# Point mutations in a helical minibinder against bacterial GrpE

The target was bacterial GrpE, the nucleotide exchange factor of the chaperone DnaK. The site was a largely nonpolar, mostly helical surface bordered by polar residues.

Target sequence: MSDSYHEFLEDEGEVKAEVAASEDAVTSDIADLALAESQRDEYLGALQRLQADFENYRKRVARAADEAGDRAAGSLILAILPVLDAFDLAASHFGESASDEAAAFVQSRALLLDTLVKQGLERIDEDGATFDPTIHDAVAHVDGGEESTPVLDGVLRAGYRWRGAVLRPAMVRVRG

The starting binder had 67 residues, forming two helices joined by a loop.

Starting sequence: MSSFERSAELARRAMRESERALRRLIAAPGPVTPEERRELERALRTQRRAMADFDALAERLRRRLAR

Computed backbone of the complex, before any changes:
């Protein structure tokens, strides 16, 4: 190291100014580093929040796609309901007969209905249940008194749910 | 296999099996009234129509879900 740079070429005022400037530069670098680290932490936090938001968005899109598939399956099942209605009507003609024909008809209906029930179909046809306007359509009323919640007096046409969603309400007569 | 395709396949199979059983019932000799026979034949026609409509609808929905 050359000795000439620190000996007698600088007055005390100029040396103090250089030391003060050097100390100010170090202090400024420390502050710049702290600011940069704080900004890095802020940006990292924002990136982490954005990543979480994106993952949540992806989950919502996947759920919406699954729900669309389930609604489409429900539309298919809705197209089958007239068959179940025709079976219900035919069953009313056989009554509670023990004939071979009645038994064979019950088997035909069961092949269709039981399979659909296993896949998520639910029949809405319980007499005496409490009236629920989300799953029942009251098309007739019978005076039942003053004290109680309306109940089903009869099911005129079965309703159906598919995997929790009502495909069509049951047509009911209500007492109450 | 997707939930939609599984549901469609199982429902189609169930309708086919039920139609077959109903057809056998109608073809078999037995003591049914003319009214009962008419109702069974109506149910069979309804089921066959529903099977055709079901297949057409399933194909349309399959295409929509693939997009």
């Amino acid at each position: 190291m050359s000795d000439s740079y620190h000996e007698f070429l600088e007055d005390e005022g100029e040396v103090k100014a250089e030391v003060a400037a050097s100390e100010d530069a170090v202090t400024s670098d420390i502050a710049d580093l702290a600011l940069a680290e704080s900004q890095r932490d802020e940006y990292l936090g924002a990136l982490q929040r954005l990543q979480a938001d994106f993952e949540n968005y992806r989950k919502r899109v996947a759920r919406a796609a699954d729900e669309a598939g389930d609604r489409a399956a429900g539309s298919l099942i809705l197209a089958i309901l007239p068959v179940l209605d025709a079976f219900d009507l035919a069953a009313s003609h056989f009554g509670e007969s023990a004939s071979d024909e009645a038994a064979a008809f019950v088997q035909s209906r069961a092949l269709l209905l039981d399979t659909l029930v296993k896949q998520g179909l639910e029949r809405i046809d319980e007499d005496g249940a409490t009236f629920d306007p989300t799953i029942h359509d009251a098309v007739a009323h019978v005076d039942g008194g003053e004290e109680s919640t309306p109940v089903l007096d009869g099911v005129l046409r079965a309703g159906y749910r598919w995997r929790g969603a009502v495909l069509r309400p049951a047509m009911v007569r209500v007492r109450g | 296999m997707s939930s939609f395709e599984r549901s469609a396949e199982l429902a189609r199979r169930a309708m086919r099996e039920s139609e077959r059983a109903l057809r056998r019932l109608i073809a078999a000799p037995g003591p049914v009234t003319p009214e009962e026979r008419r109702e069974l034949e109506r149910a069979l026609r309804t089921q066959r129509r529903a099977m055709a409509d079901f297949d057409a609808l399933a194909e349309r929905l399959r295409r929509r879900l693939a997009r």

All structures and binding outcomes described here were computed, not measured. Each mutant was built on and compared with the template, the best design up to that point. Mutations always refer to binder residues.

## 1. A43Y

A43Y greatly reduced predicted binding. Ala43, in the binder's second helix, had rested against target Phe87, whereas the mutant could not be placed reliably on GrpE. A bulky ring may have been hard to accommodate where the helix lay close to the target. The template was retained.

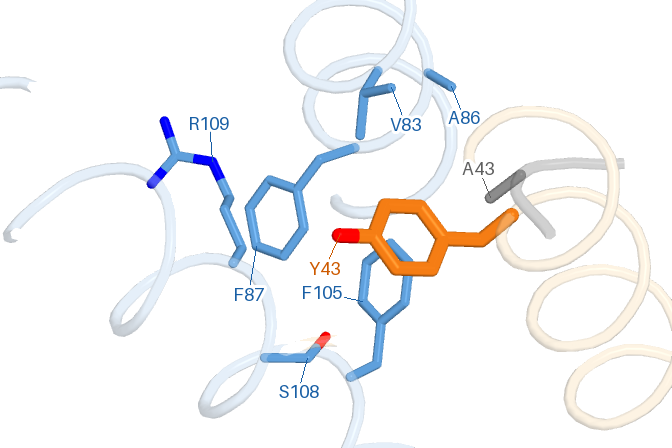
A43Y near target Ala86 and Phe87, with the old side chain gray, the new one orange and target residues blue. The close-ups each come from a single predicted structure, whose polar contacts are dashed; a bond that most other predictions lack is treated as absent in the text.

## 2. A43H/Q47M

The A43H/Q47M mutant ranked far lower and was discarded. In the template, these residues on successive turns of the second helix met target Phe87 and Val83, respectively. No dependable bound structure emerged after mutation. Another ring at position 43 was a plausible cause, but its effect could not be separated from that of Met47.

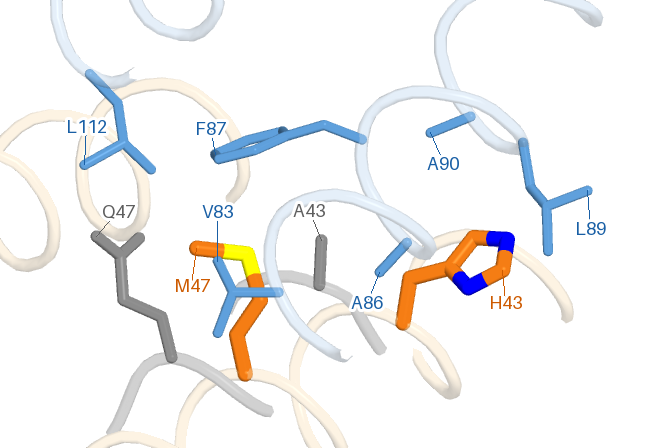
A43H/Q47M with target Val83, Ala86 and Phe87.

## 3. M15N

M15N was expected to hurt binding and was not kept. Met15, in the first helix, had packed against target Ile80, while asparagine only grazed target Val83 and Leu112. Binder Glu35 also lost its packing with target His93. A short, polar amide was probably a poor substitute for methionine on this hydrophobic patch.

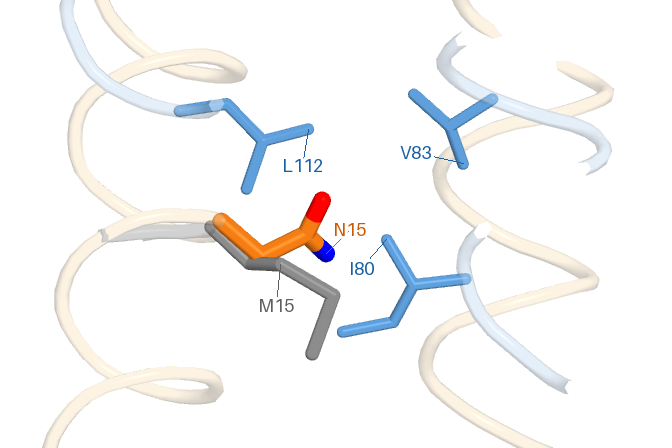
M15N with target Ile80, Val83 and Leu112.

## 4. L22K

L22K produced a large predicted loss, leaving the starting design as the template. Leu22, in the first helix, had made only marginal contact with target Phe87 and Ser108, yet with lysine the binding mode became uncertain. The likely explanation was the cost of burying a charge beside an aromatic ring.

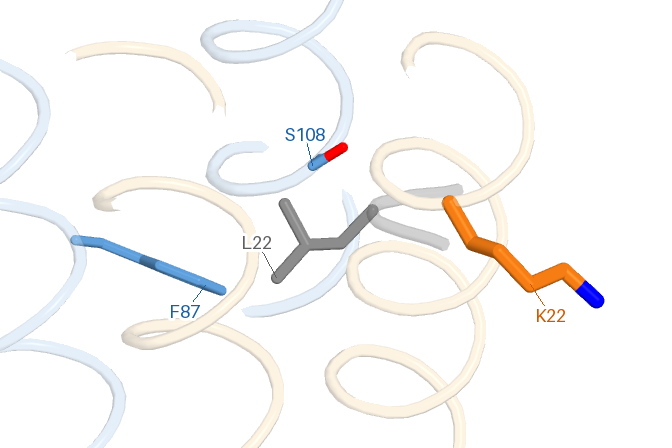
L22K, laid onto the earlier design's pose, with target Phe87 and Ser108.

## 5. L22M/E39F

With L22M/E39F, predicted binding was improved, and this mutant became the template. Met22 packed against target Phe87, Phe105 and Ser108, where leucine had made little contact. In the second helix, Phe39 kept glutamate's contact with target His93 and added Leu89 and Ala90. Elsewhere, binder Ser3 gained a hydrogen bond to target Asp70, and binder Ala43 reached target Ala86.

Both the flexible methionine and the aromatic ring appeared to cover more nonpolar surface, although neither mutation could be credited alone.

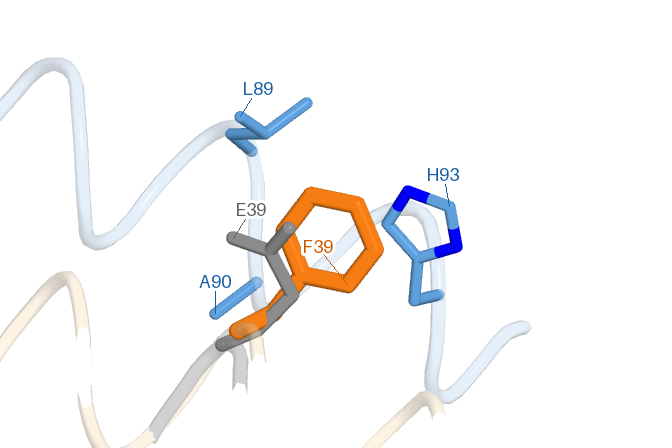
E39F with target Leu89, Ala90 and His93.

## 6. A14M/Q47I

A14M/Q47I was predicted to bind more weakly and was dropped. In the first helix, Met14 kept alanine's contact with target Leu112 but exchanged Thr115 for Leu116. Ile47, like glutamine, lay against target Val83.

Binder Ser7, Leu10 and Ser18 gained packing, but binder Phe4 lost target Ala73. The hydrogen bonds from binder Ser3 to target Asp70 and binder Ser7 to target Arg163 also disappeared. The larger Met14 may have shifted the helix, though Ile47 could have contributed.

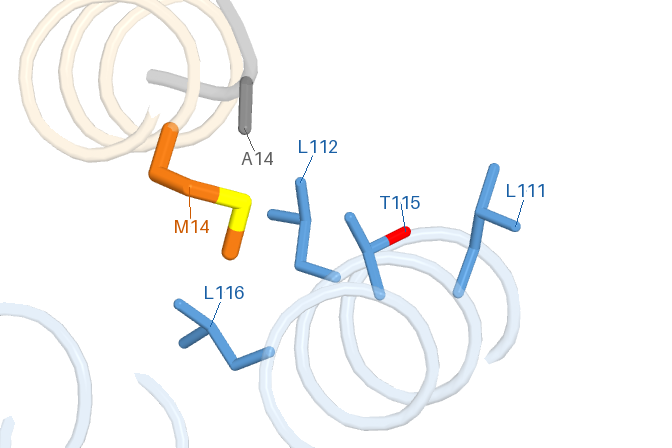
A14M with target Leu112, Thr115 and Leu116.

## 7. L61I

Predicted binding was reduced by L61I, so leucine was retained. Leu61, late in the second helix, had contacted target Ala72 and Leu76; isoleucine kept only Ala72. Binder Leu65 also lost target Gly69. Because isoleucine branches nearer the backbone, the result suggested that shape mattered here as well as hydrophobicity.

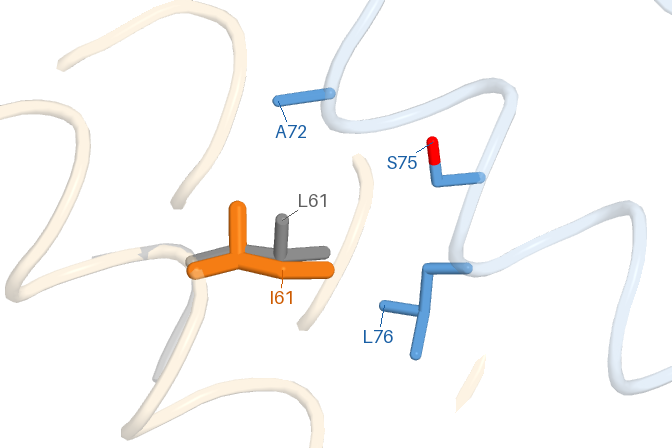
L61I with target Ala72, Ser75 and Leu76.

## 8. P31E/Q47K

P31E/Q47K ranked far below the template and was set aside. Pro31, in the binder's loop, had leaned on target Glu101, and Gln47 on target Val83. The mutant's position on GrpE could not be established. Repulsion between the glutamates, a looser loop or a lysine charge against nonpolar surface could each have been responsible.

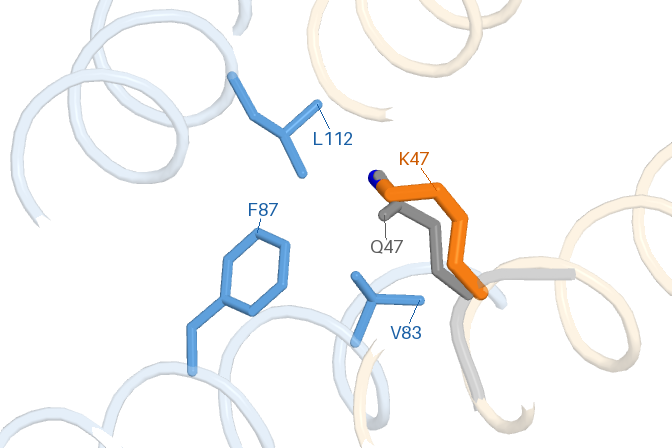
Q47K with target Val83, Phe87 and Leu112.

## 9. E17S

E17S gave a predicted gain and was carried forward. Both glutamate and serine at this first-helix position merely brushed target Leu111, so the contacts did not explain the result. Removing a charge from the edge of a hydrophobic patch was one possibility.

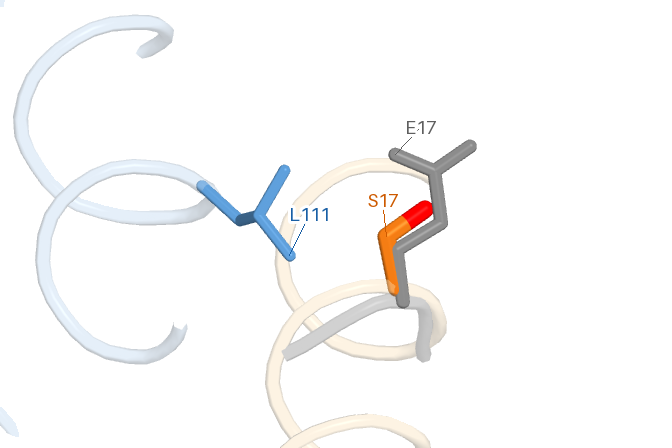
E17S beside target Leu111.

## 10. L10I

The L10I mutant was predicted to bind more tightly and became the template. Isoleucine, like leucine, packed against target Gln119 from the first helix. Its different branching may have fitted better, but the unchanged contact offered no clear reason.

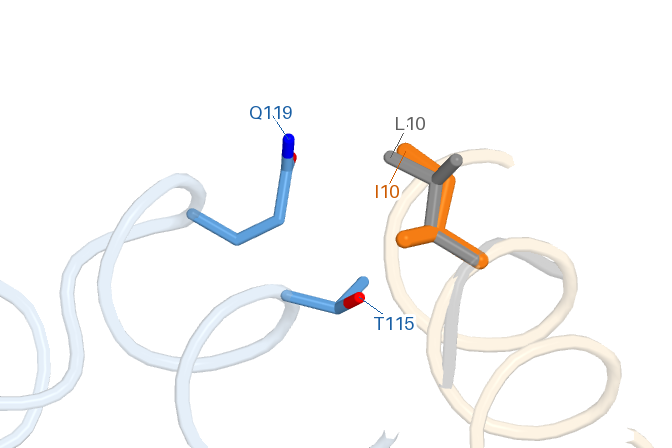
L10I with target Thr115 and Gln119.

## 11. L57N

L57N left predicted binding essentially unchanged and was not adopted. Leu57, in the second helix, had packed against target Leu76, whereas asparagine only skimmed Leu76 and Ala79. That packing therefore seemed dispensable, perhaps because binder Phe54, Ala58 and Leu61 also covered target Leu76.

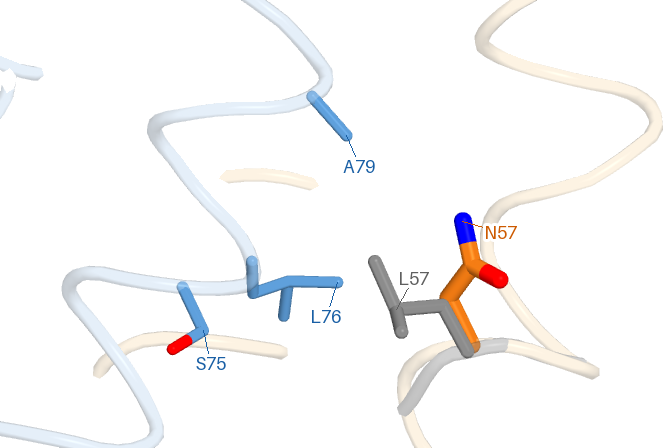
L57N with target Ser75, Leu76 and Ala79.

## 12. A43W

A43W ranked lower, and alanine was kept. Tryptophan preserved the contacts with target Ala86 and Phe87 and added Val83, while binder Leu57 gained target Ser75. However, binder Leu25, Leu40 and Gln47 lost target Ala104, Phe105 and Val83, respectively.

The ring appeared to gain contacts at the expense of other binder residues, consistent with limited room. Size alone did not explain why tyrosine had fared worse, though that mutation was made in an earlier template.

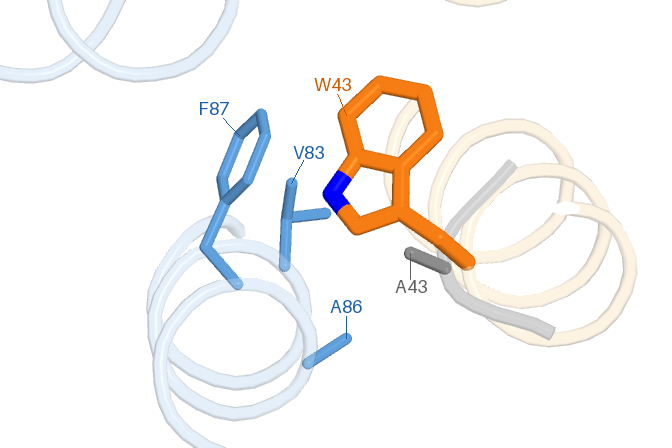
A43W with target Val83, Ala86 and Phe87.

## 13. L25A/L65Q

A large predicted loss followed L25A/L65Q, which was not kept. Leu25, late in the first helix, had spanned target Glu101, Ala104 and Phe105; alanine reached only Ala104. Near the binder's C-terminus, Leu65 had packed against target Ala68, Gly69 and Ala72, which glutamine only grazed, along with target Ala65.

Binder Met22 gained a backbone hydrogen bond to target Ser108, but binder Pro31, Ala43 and Leu61 each lost packing. Weaker hydrophobic contact at both ends of the binder probably accounted for the result, in unknown proportions.

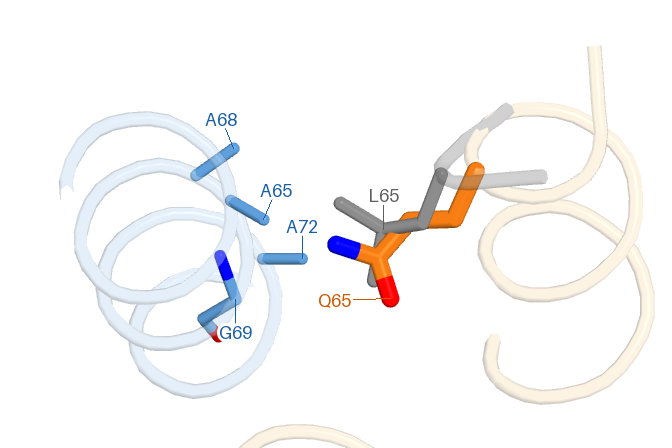
L65Q with target Ala65, Ala68, Gly69 and Ala72.

## 14. A8M/L61F

A8M/L61F sharply reduced predicted binding, and the template stood. Ala8, in the first helix, had been at the fringe of target Leu76, while Leu61 had packed against target Ala72, Ser75 and Leu76. The mutant yielded no trustworthy complex. Enlarging both side chains may have crowded the same patch, although either mutation might have sufficed.

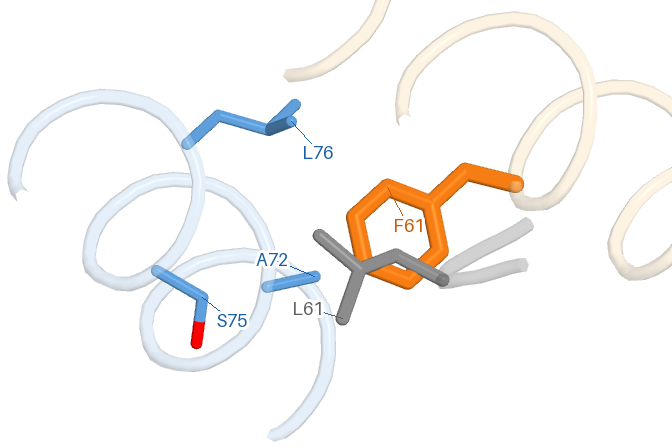
L61F with target Ala72, Ser75 and Leu76.

## 15. F39S/L57Y

F39S/L57Y ranked about level with the template and did not replace it. Ser39 retained target Ala90 but gave up phenylalanine's contacts with Leu89 and His93. Tyr57 kept target Leu76 and added Ser75 and Ala79. Either the broader packing of tyrosine offset a loss at position 39, or neither position had much influence.

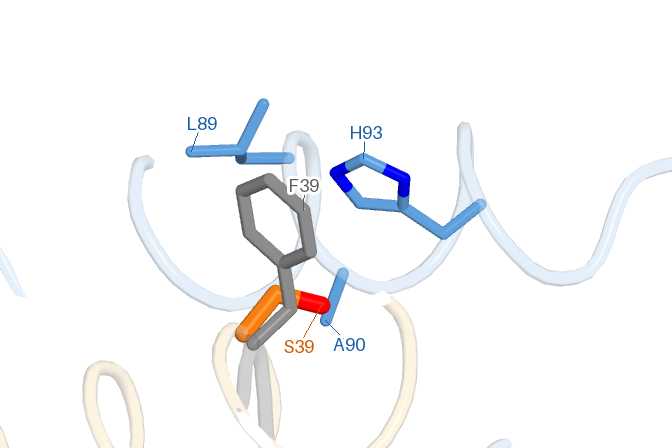
F39S with target Leu89, Ala90 and His93.

## Final design

The best design was mutant 10, which carried L10I/E17S/L22M/E39F. It ranked far above the starting design in predicted binding, and its interface was modelled with confidence.

Final sequence: MSSFERSAEIARRAMRSSERAMRRLIAAPGPVTPEERRFLERALRTQRRAMADFDALAERLRRRLAR

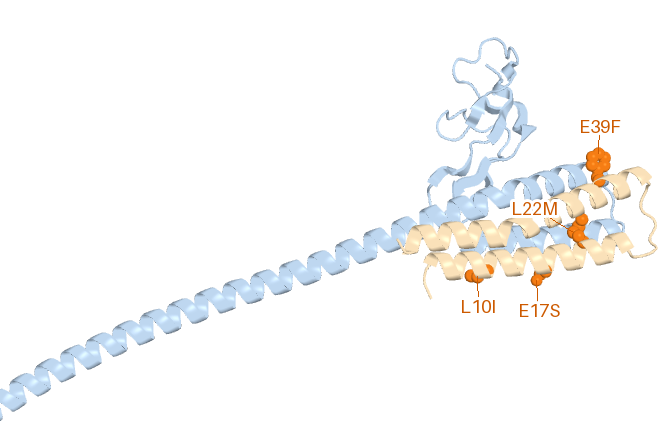
The final complex, with the target pale blue, the binder pale orange and side chains differing from the start as orange spheres.

## What the predictions favored

The predictions favored closely fitted hydrophobic side chains along both binder helices. Met15 covered target Ile80, Met22 and Leu25 met the patch around target Phe105, and Leu61 and Leu65 lay near target Ala72. Evidence for Met22, Leu25 and Leu65 came only from paired mutations. Isoleucine was preferred to leucine at binder position 10, and serine to glutamate at 17.

Binder Phe4, Leu40 and Phe54 supplied further packing but were never varied. The same held for the hydrogen bonds from binder Ser3 to target Asp70 and Arg163, Ser7 to target Arg163, Ser18 to the backbone of target Ser108, and Glu35 to target His93. Binder position 57 tolerated a polar residue, and Phe39 was not shown to be essential.

The predictions argued against rings in place of binder Ala43, lysine at 22, asparagine at 15 and isoleucine at 61. Enlarging binder Ala8 or Ala14 and replacing Pro31 or Gln47 also accompanied predicted losses, though never in isolation. Overall, they favored nonpolar packing that left the binder's other contacts in place.